Student: How does a nanobody grip a mostly helical surface where greasy and aromatic side chains lie among charged ones? It has to cover the nonpolar groups without stranding the charges away from water. The target is a DUF4911 domain-containing protein from Geobacteraceae.

Target sequence: MGQPASKYTETGSRYYKLANRDIVYLKSILEAYEGLNTMSAIDGKRGLIRVSFPLCFAGDVEALMQEIAKEIEIAEVTKEGEPCSKP

Starting nanobody: EVQLLESGGGEVQPGGSLRLSCAASGFTISTYLLSWYRQAPGKQREWVSTINSGGKTYYAESVKGRFTISRDNAKNTLYLQMSSLRAEDTAVYYCAAMRRGSYRPEFPHYWGQGTLVTVKP

Here is the predicted structure of the unmutated complex.
């Protein structure tokens, strides 16, 4: 029997690449919204980070990342750090 | 009605110090994430520092160790203490406030008009 709790505890992840100097800025913003997400570095030297979030907040996290992108250059990438196929 | 007003800018020699203030009116800063940004002529706006509602601070690498952000909720004011100033710190400095919801981000919210800091050679 599937558990209803598992659906709202399920997480999604998105991956981003940005300049090292901007990682602290991103962290300062995302930590202010800690109920929505968890940020971790996959490869800090390459500016590769992961943002994890409950699936029910995926839209809110996307909106927040769009606002952050107005202040820094940041690109969504695969978990391997490659550009996503969409421009 | 709602306003952030920076003050404390001016001319200073290299190695000098300045303290910037950002007075908020029309809202209470206590639950806001507060930041300083700067923009030098001909350059993109650059983030400098952030202090969250719990008092945790974050700094751009270029200012770490030289600048200190602080807040005084009773005075409804954000501060930036700048020391060991360099020519590259010359810019218009802006404060910004972003309101934090309980589970939904509210971003962006308010910006100040800026105060000029000039570090003369």
């Amino acid at each position: 029997m599937g558990q209803p709790a598992s659906k709202y505890t399920e997480t999604g992840s998105r991956y981003y690449k940005l300049a090292n100097r901007d990682i602290v800025y991103l962290k300062s913003i995302l930590e202010a919204y800690e109920g929505l997400n968890t940020m971790s570095a996959i490869d800090g030297k390459r500016g590769l980070i992961r943002v994890s979030f409950p699936l029910c907040f995926a839209g809110d996290v996307e909106a927040l990342m769009q606002e952050i992108a107005k202040e820094i250059e940041i690109a969504e990438v695969t978990k391997e750090g490659e550009p996503c196929s969409k421009p | 009605e709602v306003q952030l007003l920076e003050s404390g800018g001016g001319e200073v020699q290299p190695g000098g110090s300045l303290r910037l203030s950002c007075a908020a009116s029309g809202f209470t800063i206590s639950t806001y994430l507060l930041s300083w940004y700067r923009q030098a002529p001909g350059k993109q706006r650059e983030w400098v520092s952030t202090i969250n509602s719990g008092g945790k601070t974050y700094y751009a690498e270029s200012v770490k160790g030289r600048f200190t952000i602080s807040r005084d909720n009773a005075k409804n004011t954000l501060y930036l203490q700048m020391s060991s100033l360099r020519a590259e710190d010359t810019a218009v400095y802006y404060c910004a406030a972003m309101r934090r919801g309980s589970y939904r981000p509210e971003f962006p919210h308010y910006w100040g008009q800026g105060t000029l800091v000039t570090v003369k050679p």

Tutor: The structures and outcomes we discuss are computed, so treat them as plausible predictions that no experiment has checked. Numbering runs sequentially along each chain, and mutations are always in the binder.

At the start, the binder's framework residues Y37 and W47 lie against target Y25, and its R45 pairs with target E71. In CDR2, K56 and Y58 engage target E31, while CDR3 covers the target around Y33 and L64.

Student: Take F to Y at position 107 in CDR3. The phenylalanine rests on target I29, L64 and E67. What happens?

Tutor: The design underperforms the start in silico, with no reliable placement on the target. The added hydroxyl may be costly to bury beside nonpolar side chains. The start remains the working design, which changes only when something outperforms it.

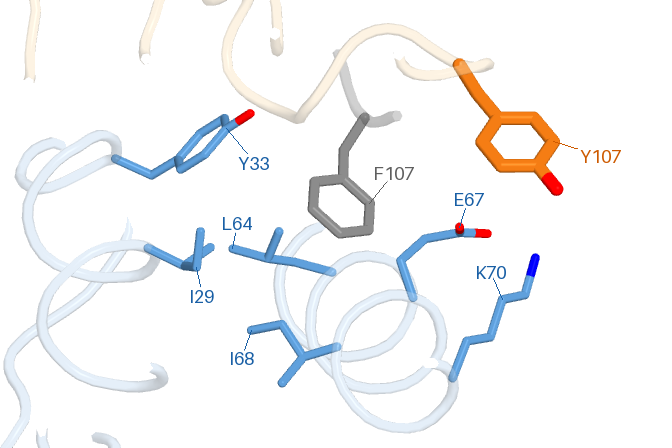
F to Y at 107, overlaid on the earlier complex near target I29, L64 and E67, with the old side chain gray, the new orange and target residues blue. In every panel, a dashed line is a polar contact in that particular model; a bond that most other predictions lack is treated as absent in the text.

Student: What about M to L at 98 with P to I at 105? M98 touches target I29 and Y33, and P105 sits against target Y33, L36, D60 and L64.

Tutor: The pair is predicted to be neutral and is not kept. L98 retains target Y33, while I105 only grazes target E67. The contacts don't explain why losing so much packing costs so little.

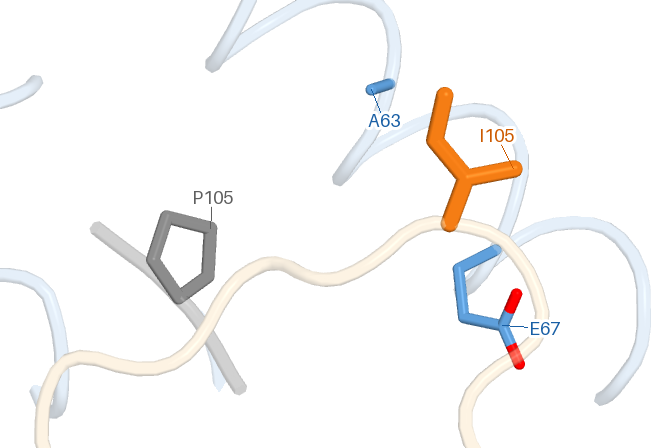
P to I at 105 near target A63 and E67, with the old binder overlaid on the new arrangement.

Student: And R to Y at 99 with R to E at 100? R99 brushes target Y33. R100 hydrogen-bonds to the backbone of target A32 and forms a salt bridge with target E34.

Tutor: This outperforms the start in silico and becomes the working design. Y99 makes a backbone hydrogen bond to target Y33, E100 rests on target A32, and binder Y37 gains contact with target E71. These may outweigh the lost salt bridge, though neither mutation can be credited alone.

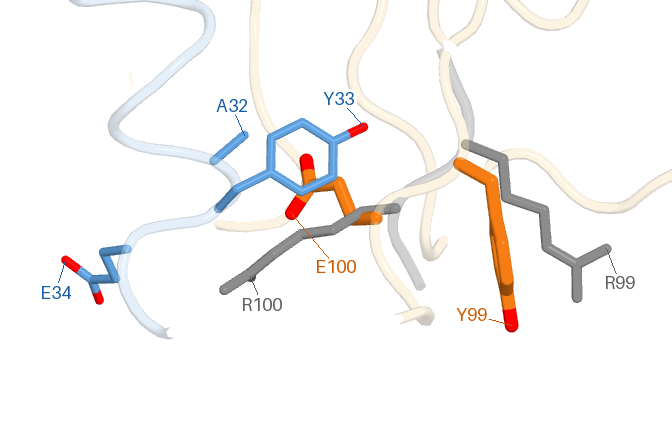
R to Y at 99 and R to E at 100, beside target A32, Y33 and E34.

Student: Next is Y to I at 58 with F to N at 107. Y58 lies across target V24, K27, S28 and E31, hydrogen-bonding to E31. F107 now touches target L64 and E67.

Tutor: Together they are predicted to be strongly deleterious, and no dependable complex emerges. Removing aromatic rings from both CDR2 and CDR3 probably sacrifices too much packing.

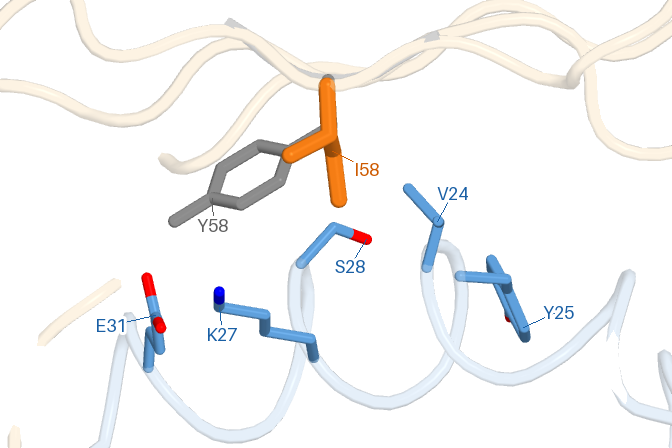
Y to I at 58, overlaid on the earlier complex near target V24, K27, S28 and E31.

Student: How about Y to R at 99 with G to P at 101? Y99 has its backbone bond to target Y33, and G101 has no lasting contact.

Tutor: It underperforms the working design in silico. R99 keeps the backbone bond, and binder P101 and F107 gain contact with target Y33 as P105 loses it. Proline may distort the loop, or the tyrosine ring may be missed.

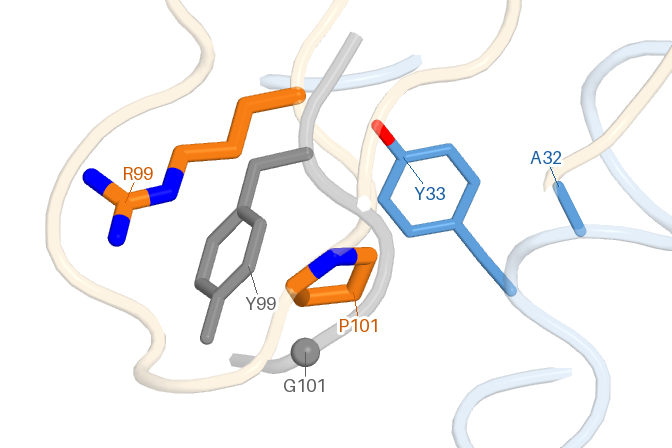
Y to R at 99 and G to P at 101, beside target A32 and Y33.

Student: Consider Y to D at 58, the ring spanning target V24 to E31, with Y to M at 99, whose backbone bonds to target Y33.

Tutor: That design underperforms by a wide margin in silico and cannot be placed with confidence. Aspartate removes the ring and would bring a negative charge near target E31, a plausible cause, although the methionine may contribute.

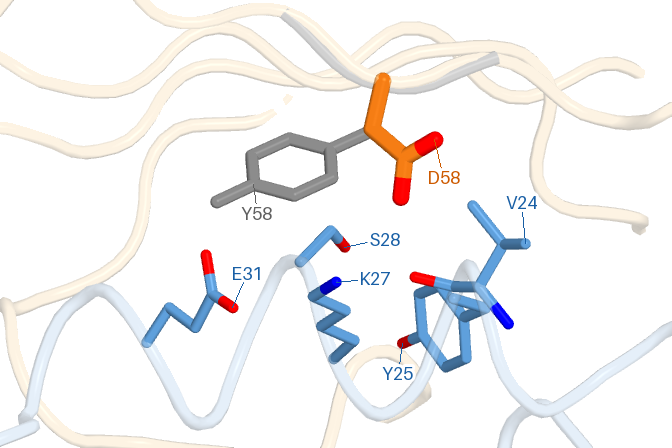
Y to D at 58, overlaid on the earlier complex near target V24, K27, S28 and E31.

Student: What of R to N at 104 with F to W at 107? R104 forms a salt bridge with target D60, and F107 leans on target L64 and E67.

Tutor: The combination is predicted to be neutral, so the working design stays. The binder sits differently, with N104 making no steady contact and W107 skimming target K27. This therefore says little about whether tryptophan fits the original spot.

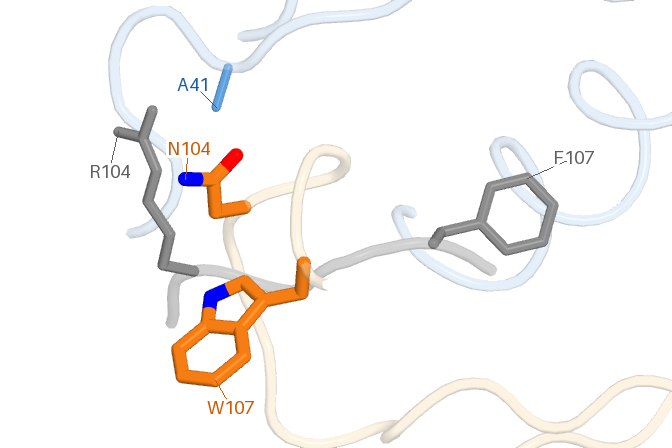
R to N at 104 and F to W at 107, with target A41 drawn and the old binder overlaid on the new arrangement.

Student: Suppose we have Y to N at 58 and Y to F at 99, replacing the tyrosines that meet target E31 and Y33, respectively.

Tutor: The effect is predicted to be severely deleterious, and the binding geometry is uncertain. Phenylalanine keeps a ring and could still make a backbone bond, so I suspect the asparagine, which is too small to cover the target helix as Y58 does. The pair doesn't prove it.

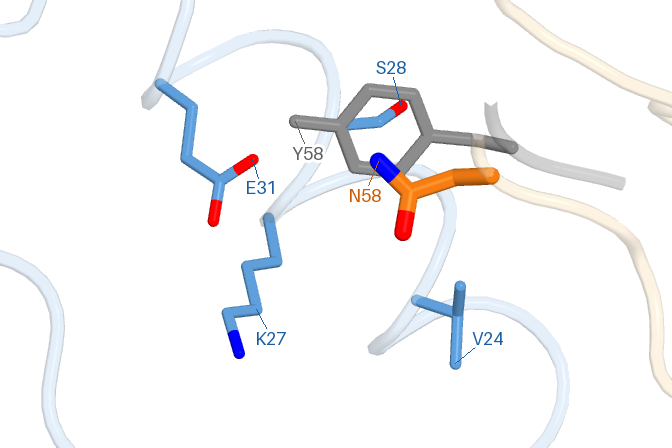
Y to N at 58, beside target V24, K27, S28 and E31.

Student: And S to P at 102 alone? The serine has only a glancing contact with target Y33.

Tutor: In silico it underperforms badly, leaving no trustworthy docking. Such a faint contact hardly explains that. Proline restricts the backbone and removes its amide hydrogen, so it may disrupt the shape of CDR3.

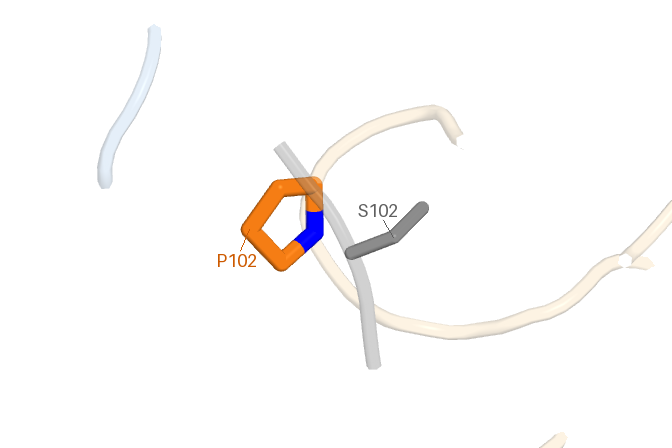
S to P at 102, overlaid on the earlier complex, with no target residue near enough to draw.

Student: What follows from E to R at 100 with Y to L at 103? E100 touches target A32, and Y103 lies on target L36 and F57.

Tutor: These are predicted to be deleterious. R100 regains its bond to the backbone of target A32 and contacts target Y33, but L103 scarcely reaches target D60, and binder Y37 loses target E71. The lost aromatic packing at 103 may cost more than arginine recovers.

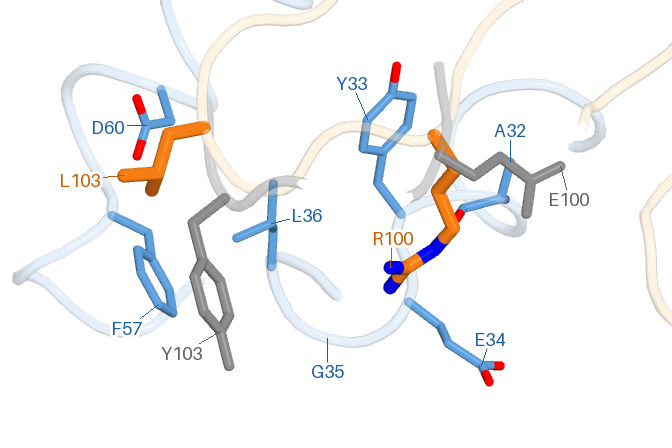
E to R at 100 and Y to L at 103, near target A32, Y33, L36, F57 and D60.

Student: Then R to S at 104 with P to S at 108? R104 pairs with target D60, while P108 has no regular partner.

Tutor: The design underperforms greatly in silico, with no settled position on the target. Losing the salt bridge and loosening the loop could both matter. The earlier neutral design also lacks R104, so arginine there is not shown to be essential.

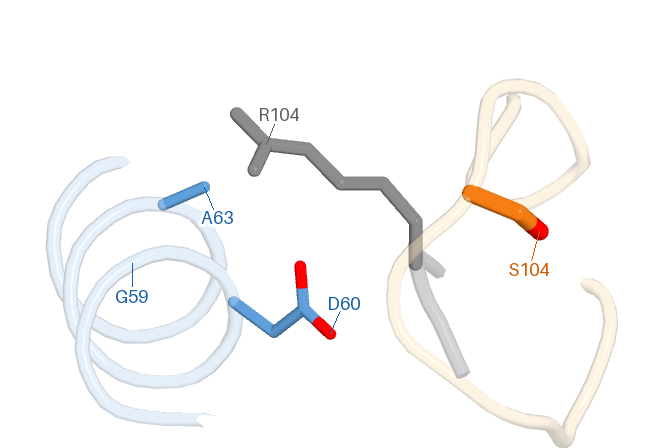
R to S at 104, overlaid on the earlier complex near target G59, D60 and A63.

Student: What does H to R at 109 do? The histidine makes no consistent contact.

Tutor: It is predicted to be beneficial and joins the working design. R109 lies against target E67 and E71 and forms salt bridges with them, though binder P105 loses target Y33. Arginine is longer than histidine and reliably positive, which likely suits this acidic stretch of helix.

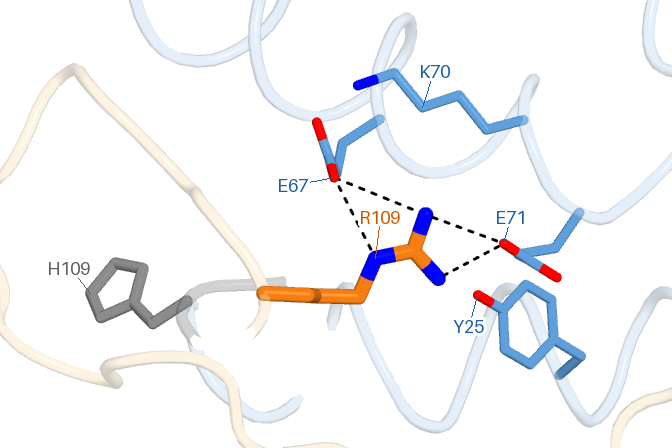
H to R at 109, beside target Y25, E67, K70 and E71.

Student: Now M to L at 98 with E to R at 106. M98 touches target Y33, and E106 has no stable contact at this point.

Tutor: This outperforms the working design in silico, and both mutations carry forward. L98 makes no steady contact and R106 merely brushes target Y33. The larger change is at binder Y99, which trades its backbone bond for packing against target I29, L64 and E67, while E100 leaves target A32. The pair probably acts indirectly, letting the loop seat that ring.

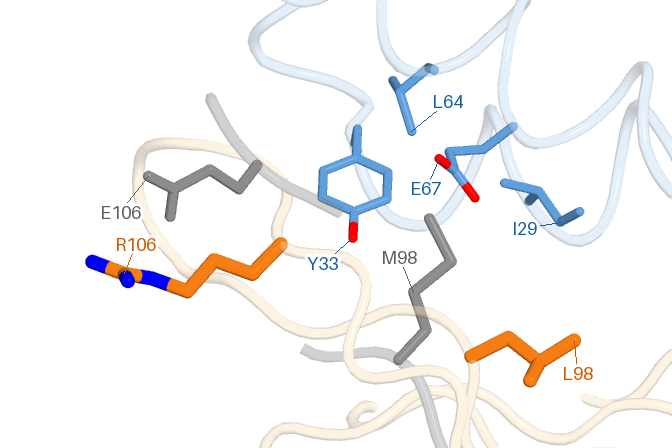
M to L at 98 and E to R at 106, with target I29, Y33, L64 and E67.

Student: How does G to V at 101 fare with R to Y at 109? G101 grazes target Y33. R109 now pairs with target E67 and sits near the like-charged target K70.

Tutor: They are predicted to be highly deleterious. V101 finds no lasting partner, and Y109 only skims target Y25 and E67. Binder Y99 loses its new packing and returns to its backbone bond. Either the missing charge or a bulkier residue at 101 could unseat the loop.

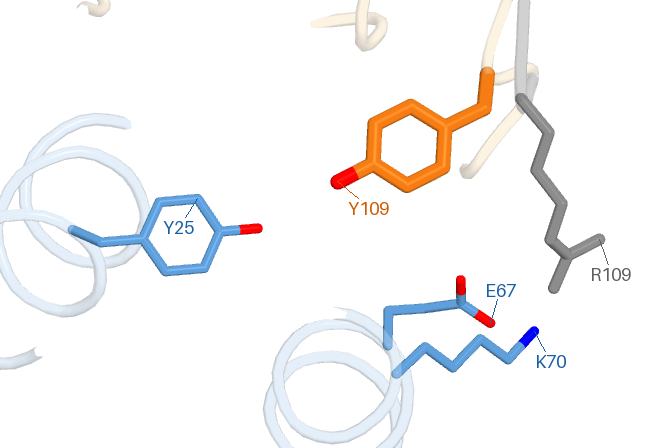
R to Y at 109, beside target Y25, E67 and K70.

Student: And Y to K at 99 with P to L at 105? Y99 nestles among target I29, Y33, L64 and E67 and hydrogen-bonds to the backbone of target I68. P105 touches target Y33, L36, D60 and L64.

Tutor: In silico, this underperforms heavily. K99 has just a backbone bond to target Y33, and L105 shifts to target G59 and D60, with a backbone bond to D60. Binder F107 loses target E67, and binder K56 comes near the positive target K27. Both mutations seem to uncover the nonpolar patch.

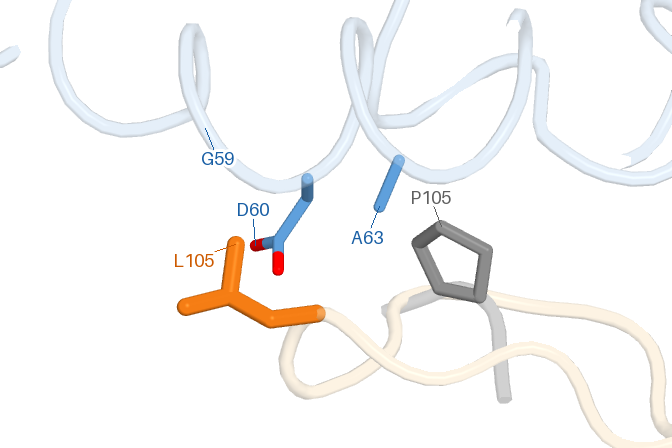
P to L at 105 near target G59, D60 and A63, with the old binder overlaid on the new arrangement.

Student: What about Y to A at 58 with R to I at 104? Y58 still spans target V24 to E31, while R104 now hardly reaches target D60.

Tutor: That is predicted to be strongly deleterious, with no convincing complex. Since R104 touches so little here, trimming Y58 to a methyl group is the likelier cause.

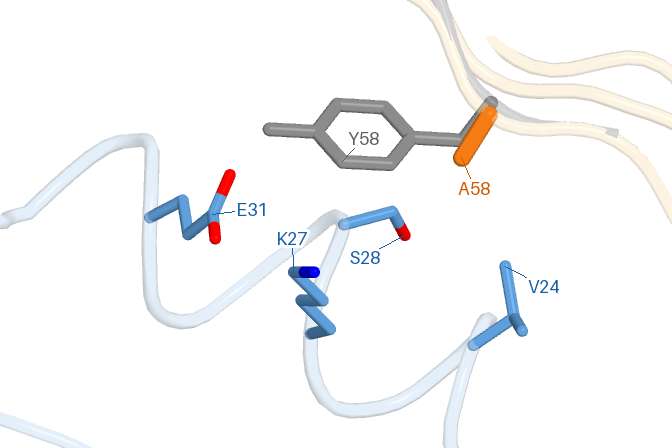
Y to A at 58, overlaid on the earlier complex near target V24, K27, S28 and E31.

Student: Take R to H at 109 by itself, replacing the partner of target E67.

Tutor: The reversal underperforms sharply in silico. H109 makes no steady contact, and binder Y99 loses target I29, L64 and E67. Because this mutation stands alone, it suggests that arginine both supplies a salt bridge and helps hold Y99 in place.

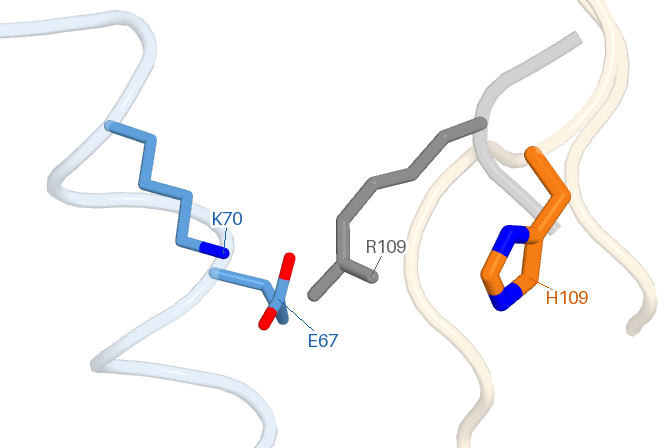
R to H at 109, beside target E67 and K70.

Student: And Y to R at 99 with R to E at 106? Y99 sits among target I29, Y33, L64 and E67, and R106 lightly touches target Y33.

Tutor: A large deleterious effect is predicted. R99 makes only a backbone bond to target Y33, E106 has no firm contact, and binder P105 loses target L36 and D60. Arginine probably replaces the seated ring poorly, though the charge reversal at 106 may also shift the loop.

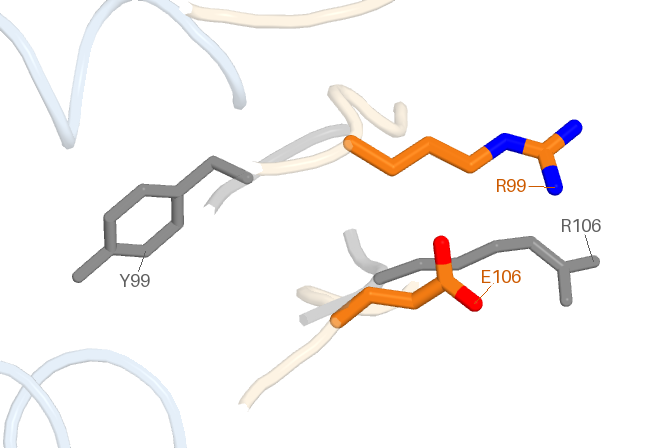
Y to R at 99 and R to E at 106, with the old binder overlaid on the new arrangement and no target residue near enough to draw.

Student: Which design is best overall?

Tutor: The one carrying M to L at 98, R to Y at 99, R to E at 100, E to R at 106 and H to R at 109. It far outperforms the start in silico, and its interface is predicted with confidence.

Final sequence: EVQLLESGGGEVQPGGSLRLSCAASGFTISTYLLSWYRQAPGKQREWVSTINSGGKTYYAESVKGRFTISRDNAKNTLYLQMSSLRAEDTAVYYCAALYEGSYRPRFPRYWGQGTLVTVKP

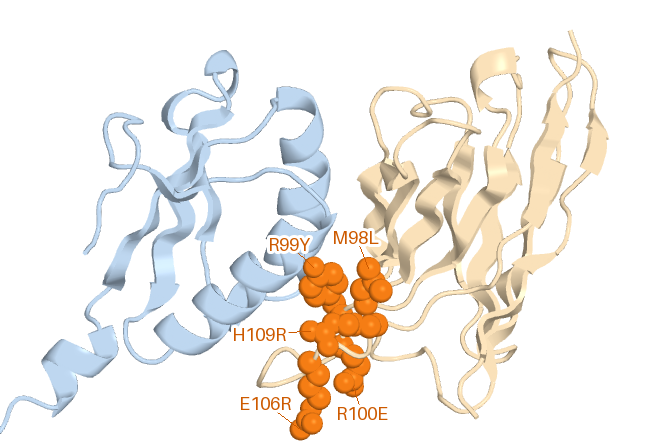
The whole final complex, with the target pale blue, the binder pale orange and side chains that differ from the start as orange spheres.

Student: So what does this target want from a binder?

Tutor: The predictions favor rings over its nonpolar surface and positive charges beside its glutamates. Binder Y58 covers the target helix from V24 to E31, and every design replacing it underperforms greatly in silico, though always with a second mutation. Framework Y37 and W47 cover target Y25. In CDR3, Y99, P105 and F107 gather around target L64, with Y99 seated once L98 and R106 arrive together.

Among the charges, arginine at 109, facing target E67, has the clearest support. Binder R45 and K56 pair with target E71 and E31, but are never varied.

The predictions argue against small or nonaromatic residues at 58, tyrosine at 107, proline at 102 and histidine at 109. Less directly, they discourage a positive side chain at 99, loss of the ring at 103 and replacement of glycine at 101. Even loop residues that scarcely meet the target deserve care, because they appear to position those that do.